The site on the ribonuclease VapC from Microcella posed a mixed chemical problem: acidic side chains lay beside hydrophobic ones and exposed backbone, across helices, strands and loops. The binder was a nanobody, and all effects on binding described here, like the structures, were predicted by computation rather than measured.

Target sequence: MIVVDASVLVALVSGSAEEVGRAAAALEEEPHWVVPEHTMIECVSAMRSMTLRGAMRTGRLADDVQQLVDLHLDVWPTEPLLGRVIALMQNVSAFDAAYLALAEELSAPFVTLDRRLASVPGIRCTVRVPGADDLSPSPRR

Starting nanobody: QVQLVESGGGLVQAEGSLRLSCLVSGDLGSSFIMGWYRQAPGKQREFVARILRSGSIYYADSVRGRFTISKDNSKKTLYLQMGSLQPEDTAVYYCRLIAEGDYWGQGTQVTVSS

Structure prediction before any mutation:
Amino acid sequence: MIVVDASVLVALVSGSAEEVGRAAAALEEEPHWVVPEHTMIECVSAMRSMTLRGAMRTGRLADDVQQLVDLHLDVWPTEPLLGRVIALMQNVSAFDAAYLALAEELSAPFVTLDRRLASVPGIRCTVRVPGADDLSPSPRR
Amino acid sequence: QVQLVESGGGLVQAEGSLRLSCLVSGDLGSSFIMGWYRQAPGKQREFVARILRSGSIYYADSVRGRFTISKDNSKKTLYLQMGSLQPEDTAVYYCRLIAEGDYWGQGTQVTVSS
């Protein structure tokens, strides 16, 4: 199993052909995709931000959200992770800390397009970032 | 434009077997994520299985050990081998491909009689 960042999922569903290729490469060897419970809304928020800045047509949003739902992600509750989230929050956002904490709990790799998450102090999971220069910014709001 | 055509559905007795096929009008080998879904009347669409370009496979718990997903790139076909069929497997079955776009077939009816 792998824990999958919202940046990878948004790239897969709403990205350009190049972005889809990078996201698919991150997922290619492991078909069991696990996420913390906030991830679906985080992805929808990122997709909405793409429409607002003209990176995606507004008429695509409902279809892309359905495509995300149809990925069949294994969704895990975040309440048991909050102690570890708080410990990590000094170095990353609470949203990013939830991914890292889940990956630690499951002893699973965390897959992201955000290179900065690979060097977070004190993490206890393997972070996988596909290729050099594969990173895309993940909008938080 | 990619088109998907499912076939192999029909009526079968409980404990029986069926093999579904999904013929792809594009290059199946370039598809990143391929899968089968099903929808019973009045229910939401349910994930059944996926196969990645690497050949890695994931099944829904309800079908694990009974169903087998496979692909043949030379025949441009995705398969679902269904065994030990039960009445609760009755649904319209859809194939799906993700490549540069998200493509769905029209569906094939599977009916399992008790």

Residues were numbered sequentially along each chain, not by an antibody scheme. Each mutant carried edits to the baseline, meaning the best nanobody up to that point.

Relative to the starting baseline, S56G and Y58S in CDR2 were predicted to disfavor complex formation. G56 lost the serine's hydrogen bond to the backbone of target E29 and most of its contact with P31. S58 still reached target P31 but, lacking the ring, no longer met H32.

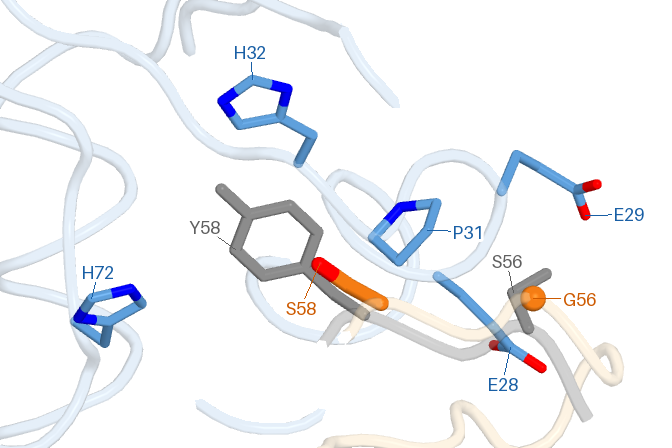
Y58S and S56G near target E29, P31 and H32, with old side chains gray, new ones orange and target residues blue. These views use one predicted model apiece and draw its polar contacts as dashes; only those that persist from model to model count as bonds in the text.

When introduced together, L52Y and S54Y in CDR2 severely impaired predicted binding. L52 had rested against target E28 and P31, and S54 had hydrogen-bonded to the E28 backbone. The mutant had no reliable placement, possibly because two rings crowded this spot.

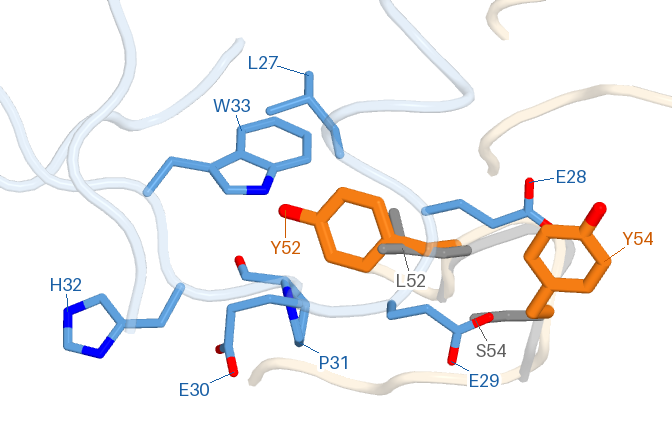
L52Y and S54Y, laid onto the baseline pose, near target E28 and P31.

The binder bearing R50V and S56M was expected to stick far worse than the baseline, and its position was uncertain. In CDR2, R50 had lain against target W33 while hydrogen-bonding to the backbone of P31, L71 and H72. Valine could supply neither that reach nor those donors, and methionine removed the serine hydroxyl.

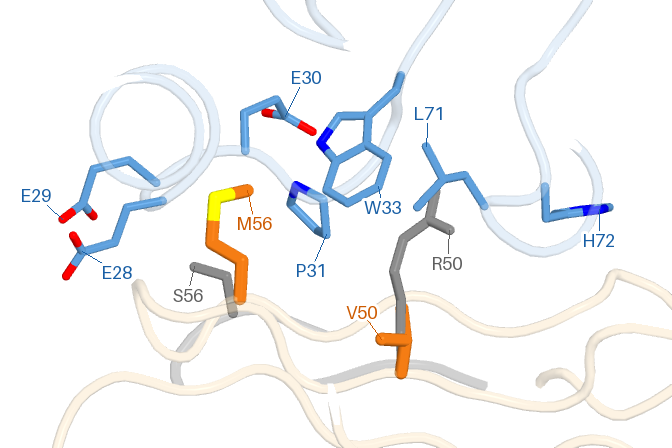
R50V and S56M, laid onto the baseline pose, near target P31, W33, L71 and H72.

Pairing S54Y with the CDR3 edit R96H seemed, in the model, to strongly disfavor the complex. No dependable pose emerged. R96 had hydrogen-bonded to the backbone of target Q67 and D70, probably beyond a histidine's reach, although the tyrosine could also have been responsible.

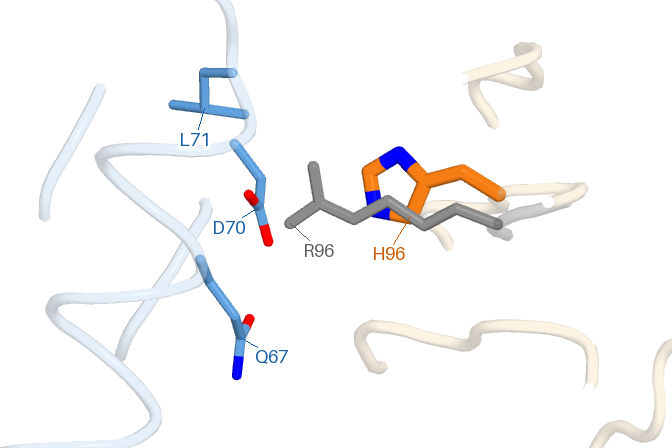
R96H near target Q67, D70 and L71.

Introducing I57T in CDR2 and A99D in CDR3 impaired computed binding. Position 57 only grazed target P31 before and after, while D99 brought a charge near the nonpolar target residues V20, G21 and A24. Binder S54 and S56 lost their hydrogen bonds to the target backbone, which new packing by I33 and L52 apparently did not offset.

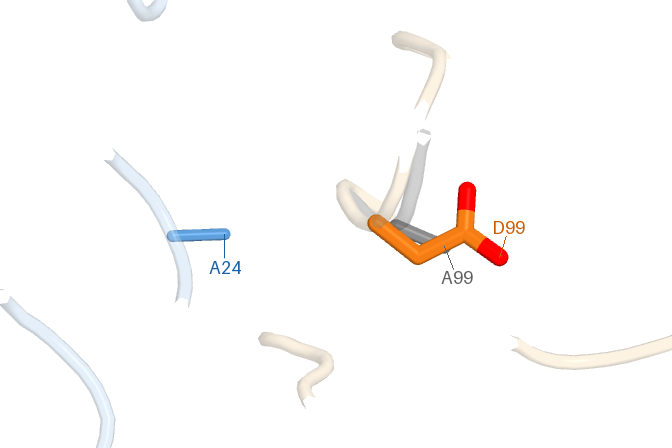
A99D near target A24, with the old binder laid onto the new pose.

The mutant with L52A and S54G was predicted to stick about as well as the baseline, which was retained. A52 met target E29 and P31, while G54 made no lasting contact. CDR2 lost hydrogen bonds, but CDR1 may have compensated: binder F32 gained a backbone hydrogen bond to target E28, and I33 reached target L27.

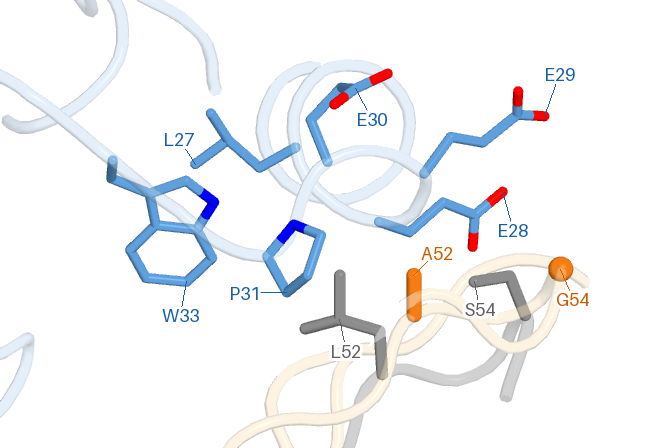
L52A and S54G near target E28, E29 and P31.

Compared with the baseline, I33L in CDR1 and Y58N were computed to disfavor the complex heavily. I33 had packed against target L12 and W33, and Y58 against P31 and H32. The mutant could not be placed with confidence, and losing the ring was one plausible cause.

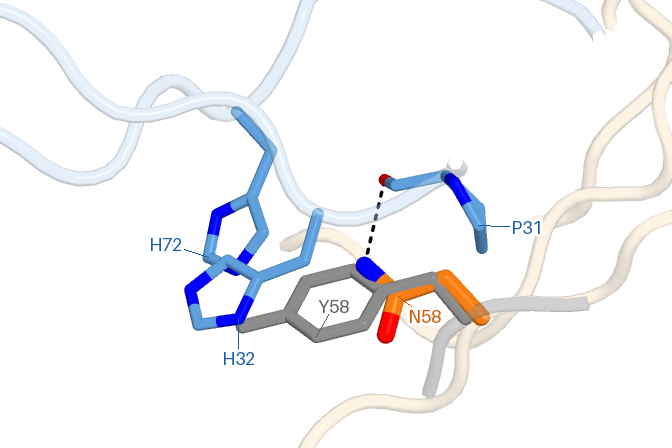
Y58N near target P31, H32 and H72.

When made together, S54K and I57T improved predicted binding, and this mutant became the baseline. K54 traded a backbone hydrogen bond for packing and a salt bridge with target E29, while T57 stayed peripheral. Binder S31 also gained a hydrogen bond to target E28. A flexible cation plausibly suited this acidic stretch, although its effect was not isolated.

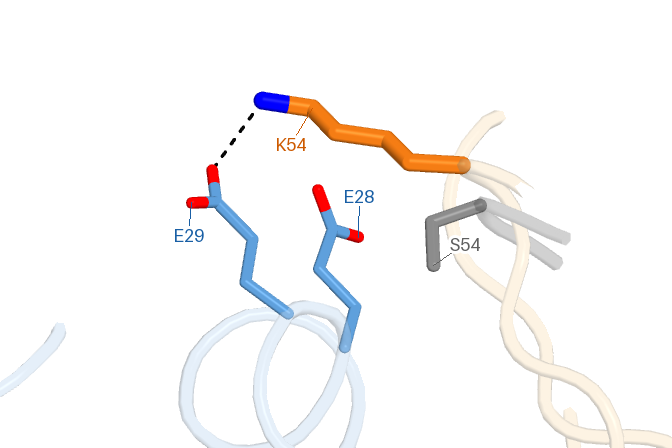
S54K near target E28 and E29.

The binder bearing I33L and the CDR3 edit I98L was expected to stick better than the baseline, and replaced it. L33 kept target W33 but released A24, and L98 left target L12 to brush L71. Binder F32 gained packing against target L12, A24 and L27, suggesting that the leucines made room for its ring on this hydrophobic patch. I33L was thus acceptable in this context.

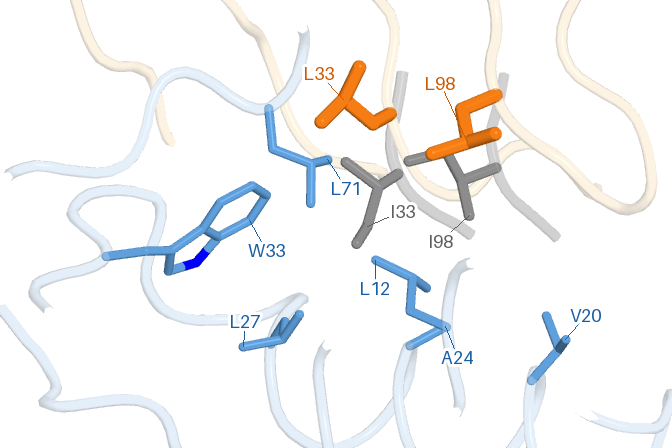
I33L and I98L near target L12, A24, L27, W33 and L71.

Against that baseline, G29S in CDR1 and S56G were predicted to favor complex formation, and both were carried forward. Position 29 had no stable target contact either way, and G56 largely withdrew from target P31, so the contacts did not explain the gain. S56 had already lost its hydrogen bond with the S54K and I57T edits, perhaps leaving it dispensable.

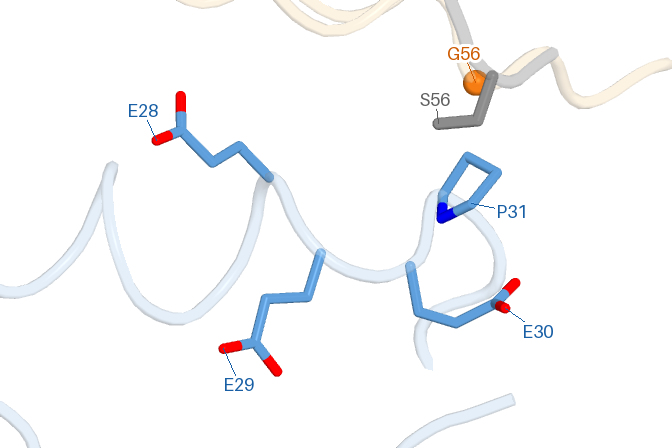
S56G near target E29 and P31.

Adding K54R and the CDR3 edit D102G impaired modelled binding. K54 by then paired with target E28, and R54 formed salt bridges with both E28 and E29. G102, however, gave up most of the aspartate's packing against target Q67. That loss, or added flexibility in CDR3, may have outweighed the extra salt bridge.

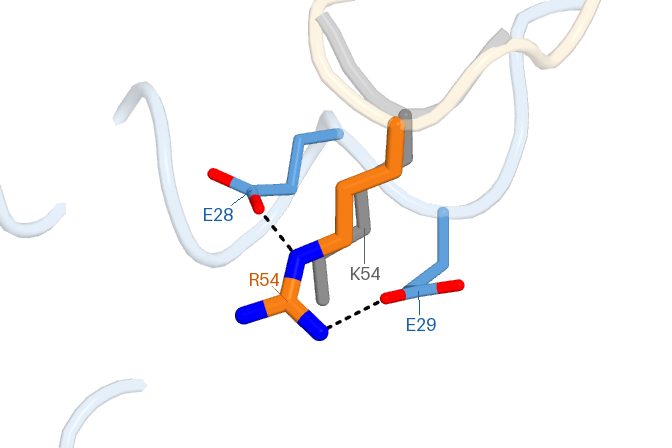
K54R near target E28 and E29.

The mutant carrying R96Y and L98F was predicted to stick worse than the baseline. F98 packed against target L12, Q67 and L71, more extensively than leucine had. Y96 only skimmed target Q67, losing the arginine's packing and backbone hydrogen bond at D70, and the added hydrophobic contact apparently could not compensate.

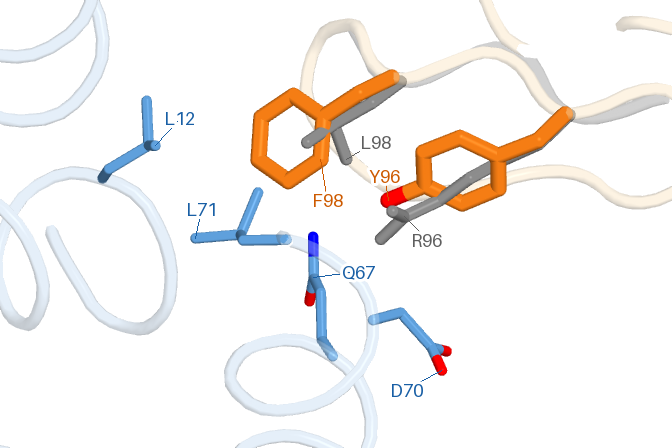
L98F and R96Y near target L12, Q67, D70 and L71.

Relative to the baseline, the CDR2 edits R53Y and Y58P were computed to disfavor the complex sharply, leaving no trustworthy pose. R53 had formed a salt bridge with target E28, and Y58 had a hydrogen bond to target H32 in addition to its packing. The replacements removed both the charge and that ring, and proline may also have distorted the backbone.

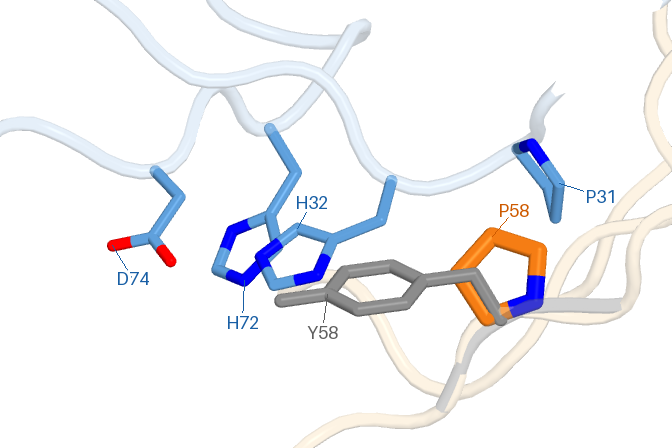
Y58P, laid onto the baseline pose, near target P31 and H32.

When introduced into the baseline, L52F and K54A greatly impaired predicted binding. F52 met the same target residues as leucine (E28, P31 and W33), but A54 lost the salt bridge to E28. Binder F32 also lost target L27, E28 and W33, perhaps displaced by the bulkier side chain at 52.

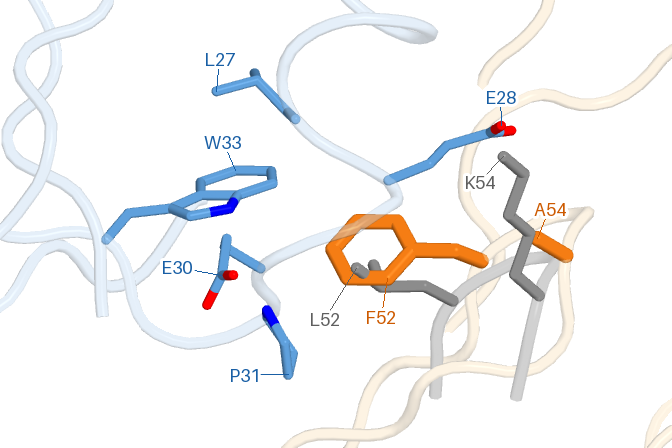
L52F and K54A near target L27, E28, P31 and W33.

The binder bearing R53K and Y58S was expected to stick far worse than the baseline. Despite keeping the charge, K53 lost the salt bridge to target E28, suggesting that arginine's length and shape mattered. S58 again retained target P31 but lost H32.

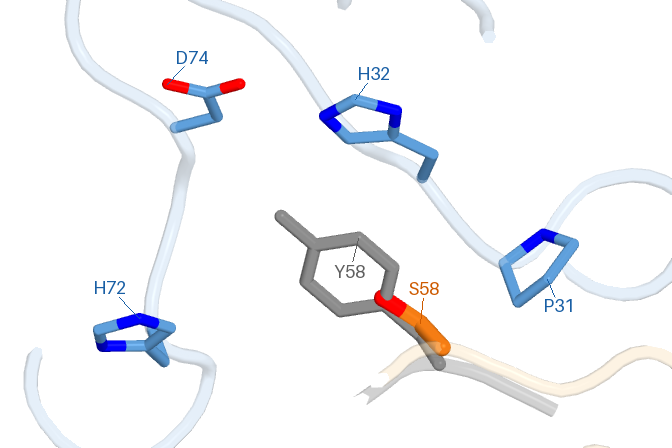
Y58S near target P31, H32 and H72.

Together, F32L and R96V seemed, by prediction, to strongly disfavor complex formation. L32 kept target L12 and A24 but fell short of L27, E28 and W33, which the ring had also covered. V96 made no persistent contact, forfeiting the hydrogen bond to target D70.

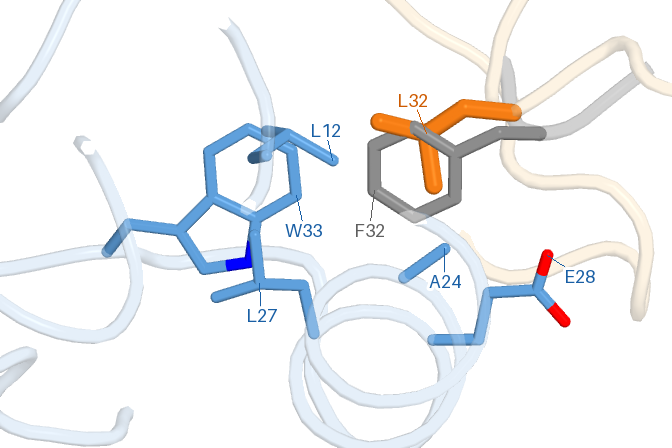
F32L near target L12, A24, L27, E28 and W33.

Introducing R50V with G56N severely impaired computed binding, and the pose was again uncertain. Valine could not reproduce the hydrogen bonds from R50 to the backbone of target P31 and L71, while N56 added a side chain near P31. The similar result for both R50V mutants pointed to the arginine, although both also altered position 56.

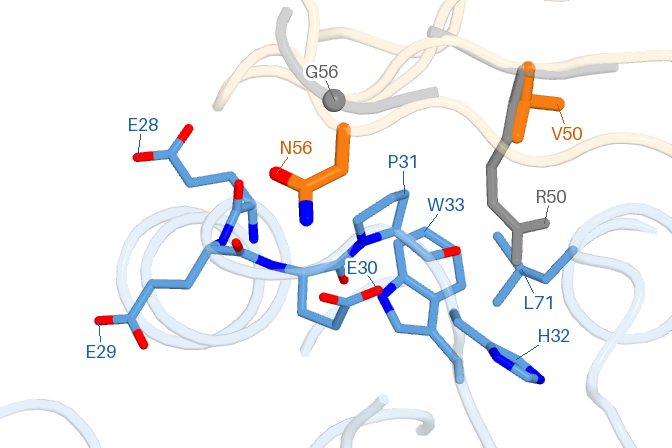
R50V and G56N, laid onto the baseline pose, near target P31, W33 and L71.

The best design overall carried G29S, I33L, S54K, S56G, I57T and I98L. It was predicted to bind far better than the starting nanobody, with a confidently modelled interface.

Final nanobody: QVQLVESGGGLVQAEGSLRLSCLVSGDLSSSFLMGWYRQAPGKQREFVARILRKGGTYYADSVRGRFTISKDNSKKTLYLQMGSLQPEDTAVYYCRLLAEGDYWGQGTQVTVSS

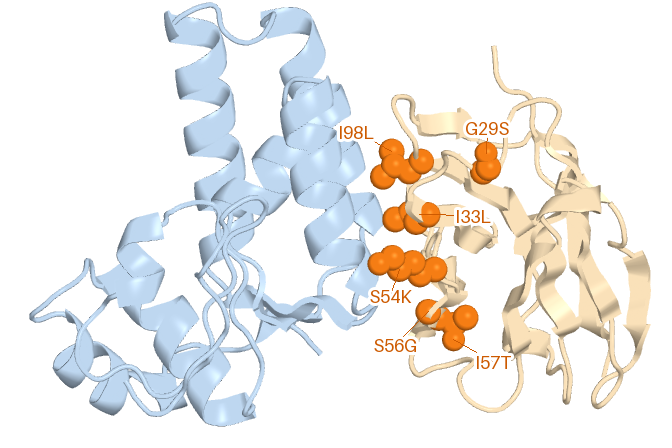
The final complex, with the target pale blue, the binder pale orange and side chains that differ from the start as orange spheres.

For this target, the predictions favored an aromatic ring at binder position 32, covering target L12, A24, L27, E28 and W33, with leucines at 33 and 98. They favored long hydrogen-bond donors, R50 and R96, for the target backbone at P31, L71 and D70, and the cations R53 and K54 opposite target E28. Binder Y58 suited target P31 and H32, and D102 packed against target Q67. The framework contacts, from Y37, R45 and W104 to target D70 and from F47 to target H72, persisted but were never varied.

Because edits came in pairs, the warnings were inferences. The predictions disfavored replacing R50, R53, R96 or Y58, shrinking F32, and placing rings at 52 or 54, whereas small residues at 52 and 54 together were tolerated in the starting design. An extra salt bridge or wider packing did not improve predicted binding when the accompanying edit removed an established contact.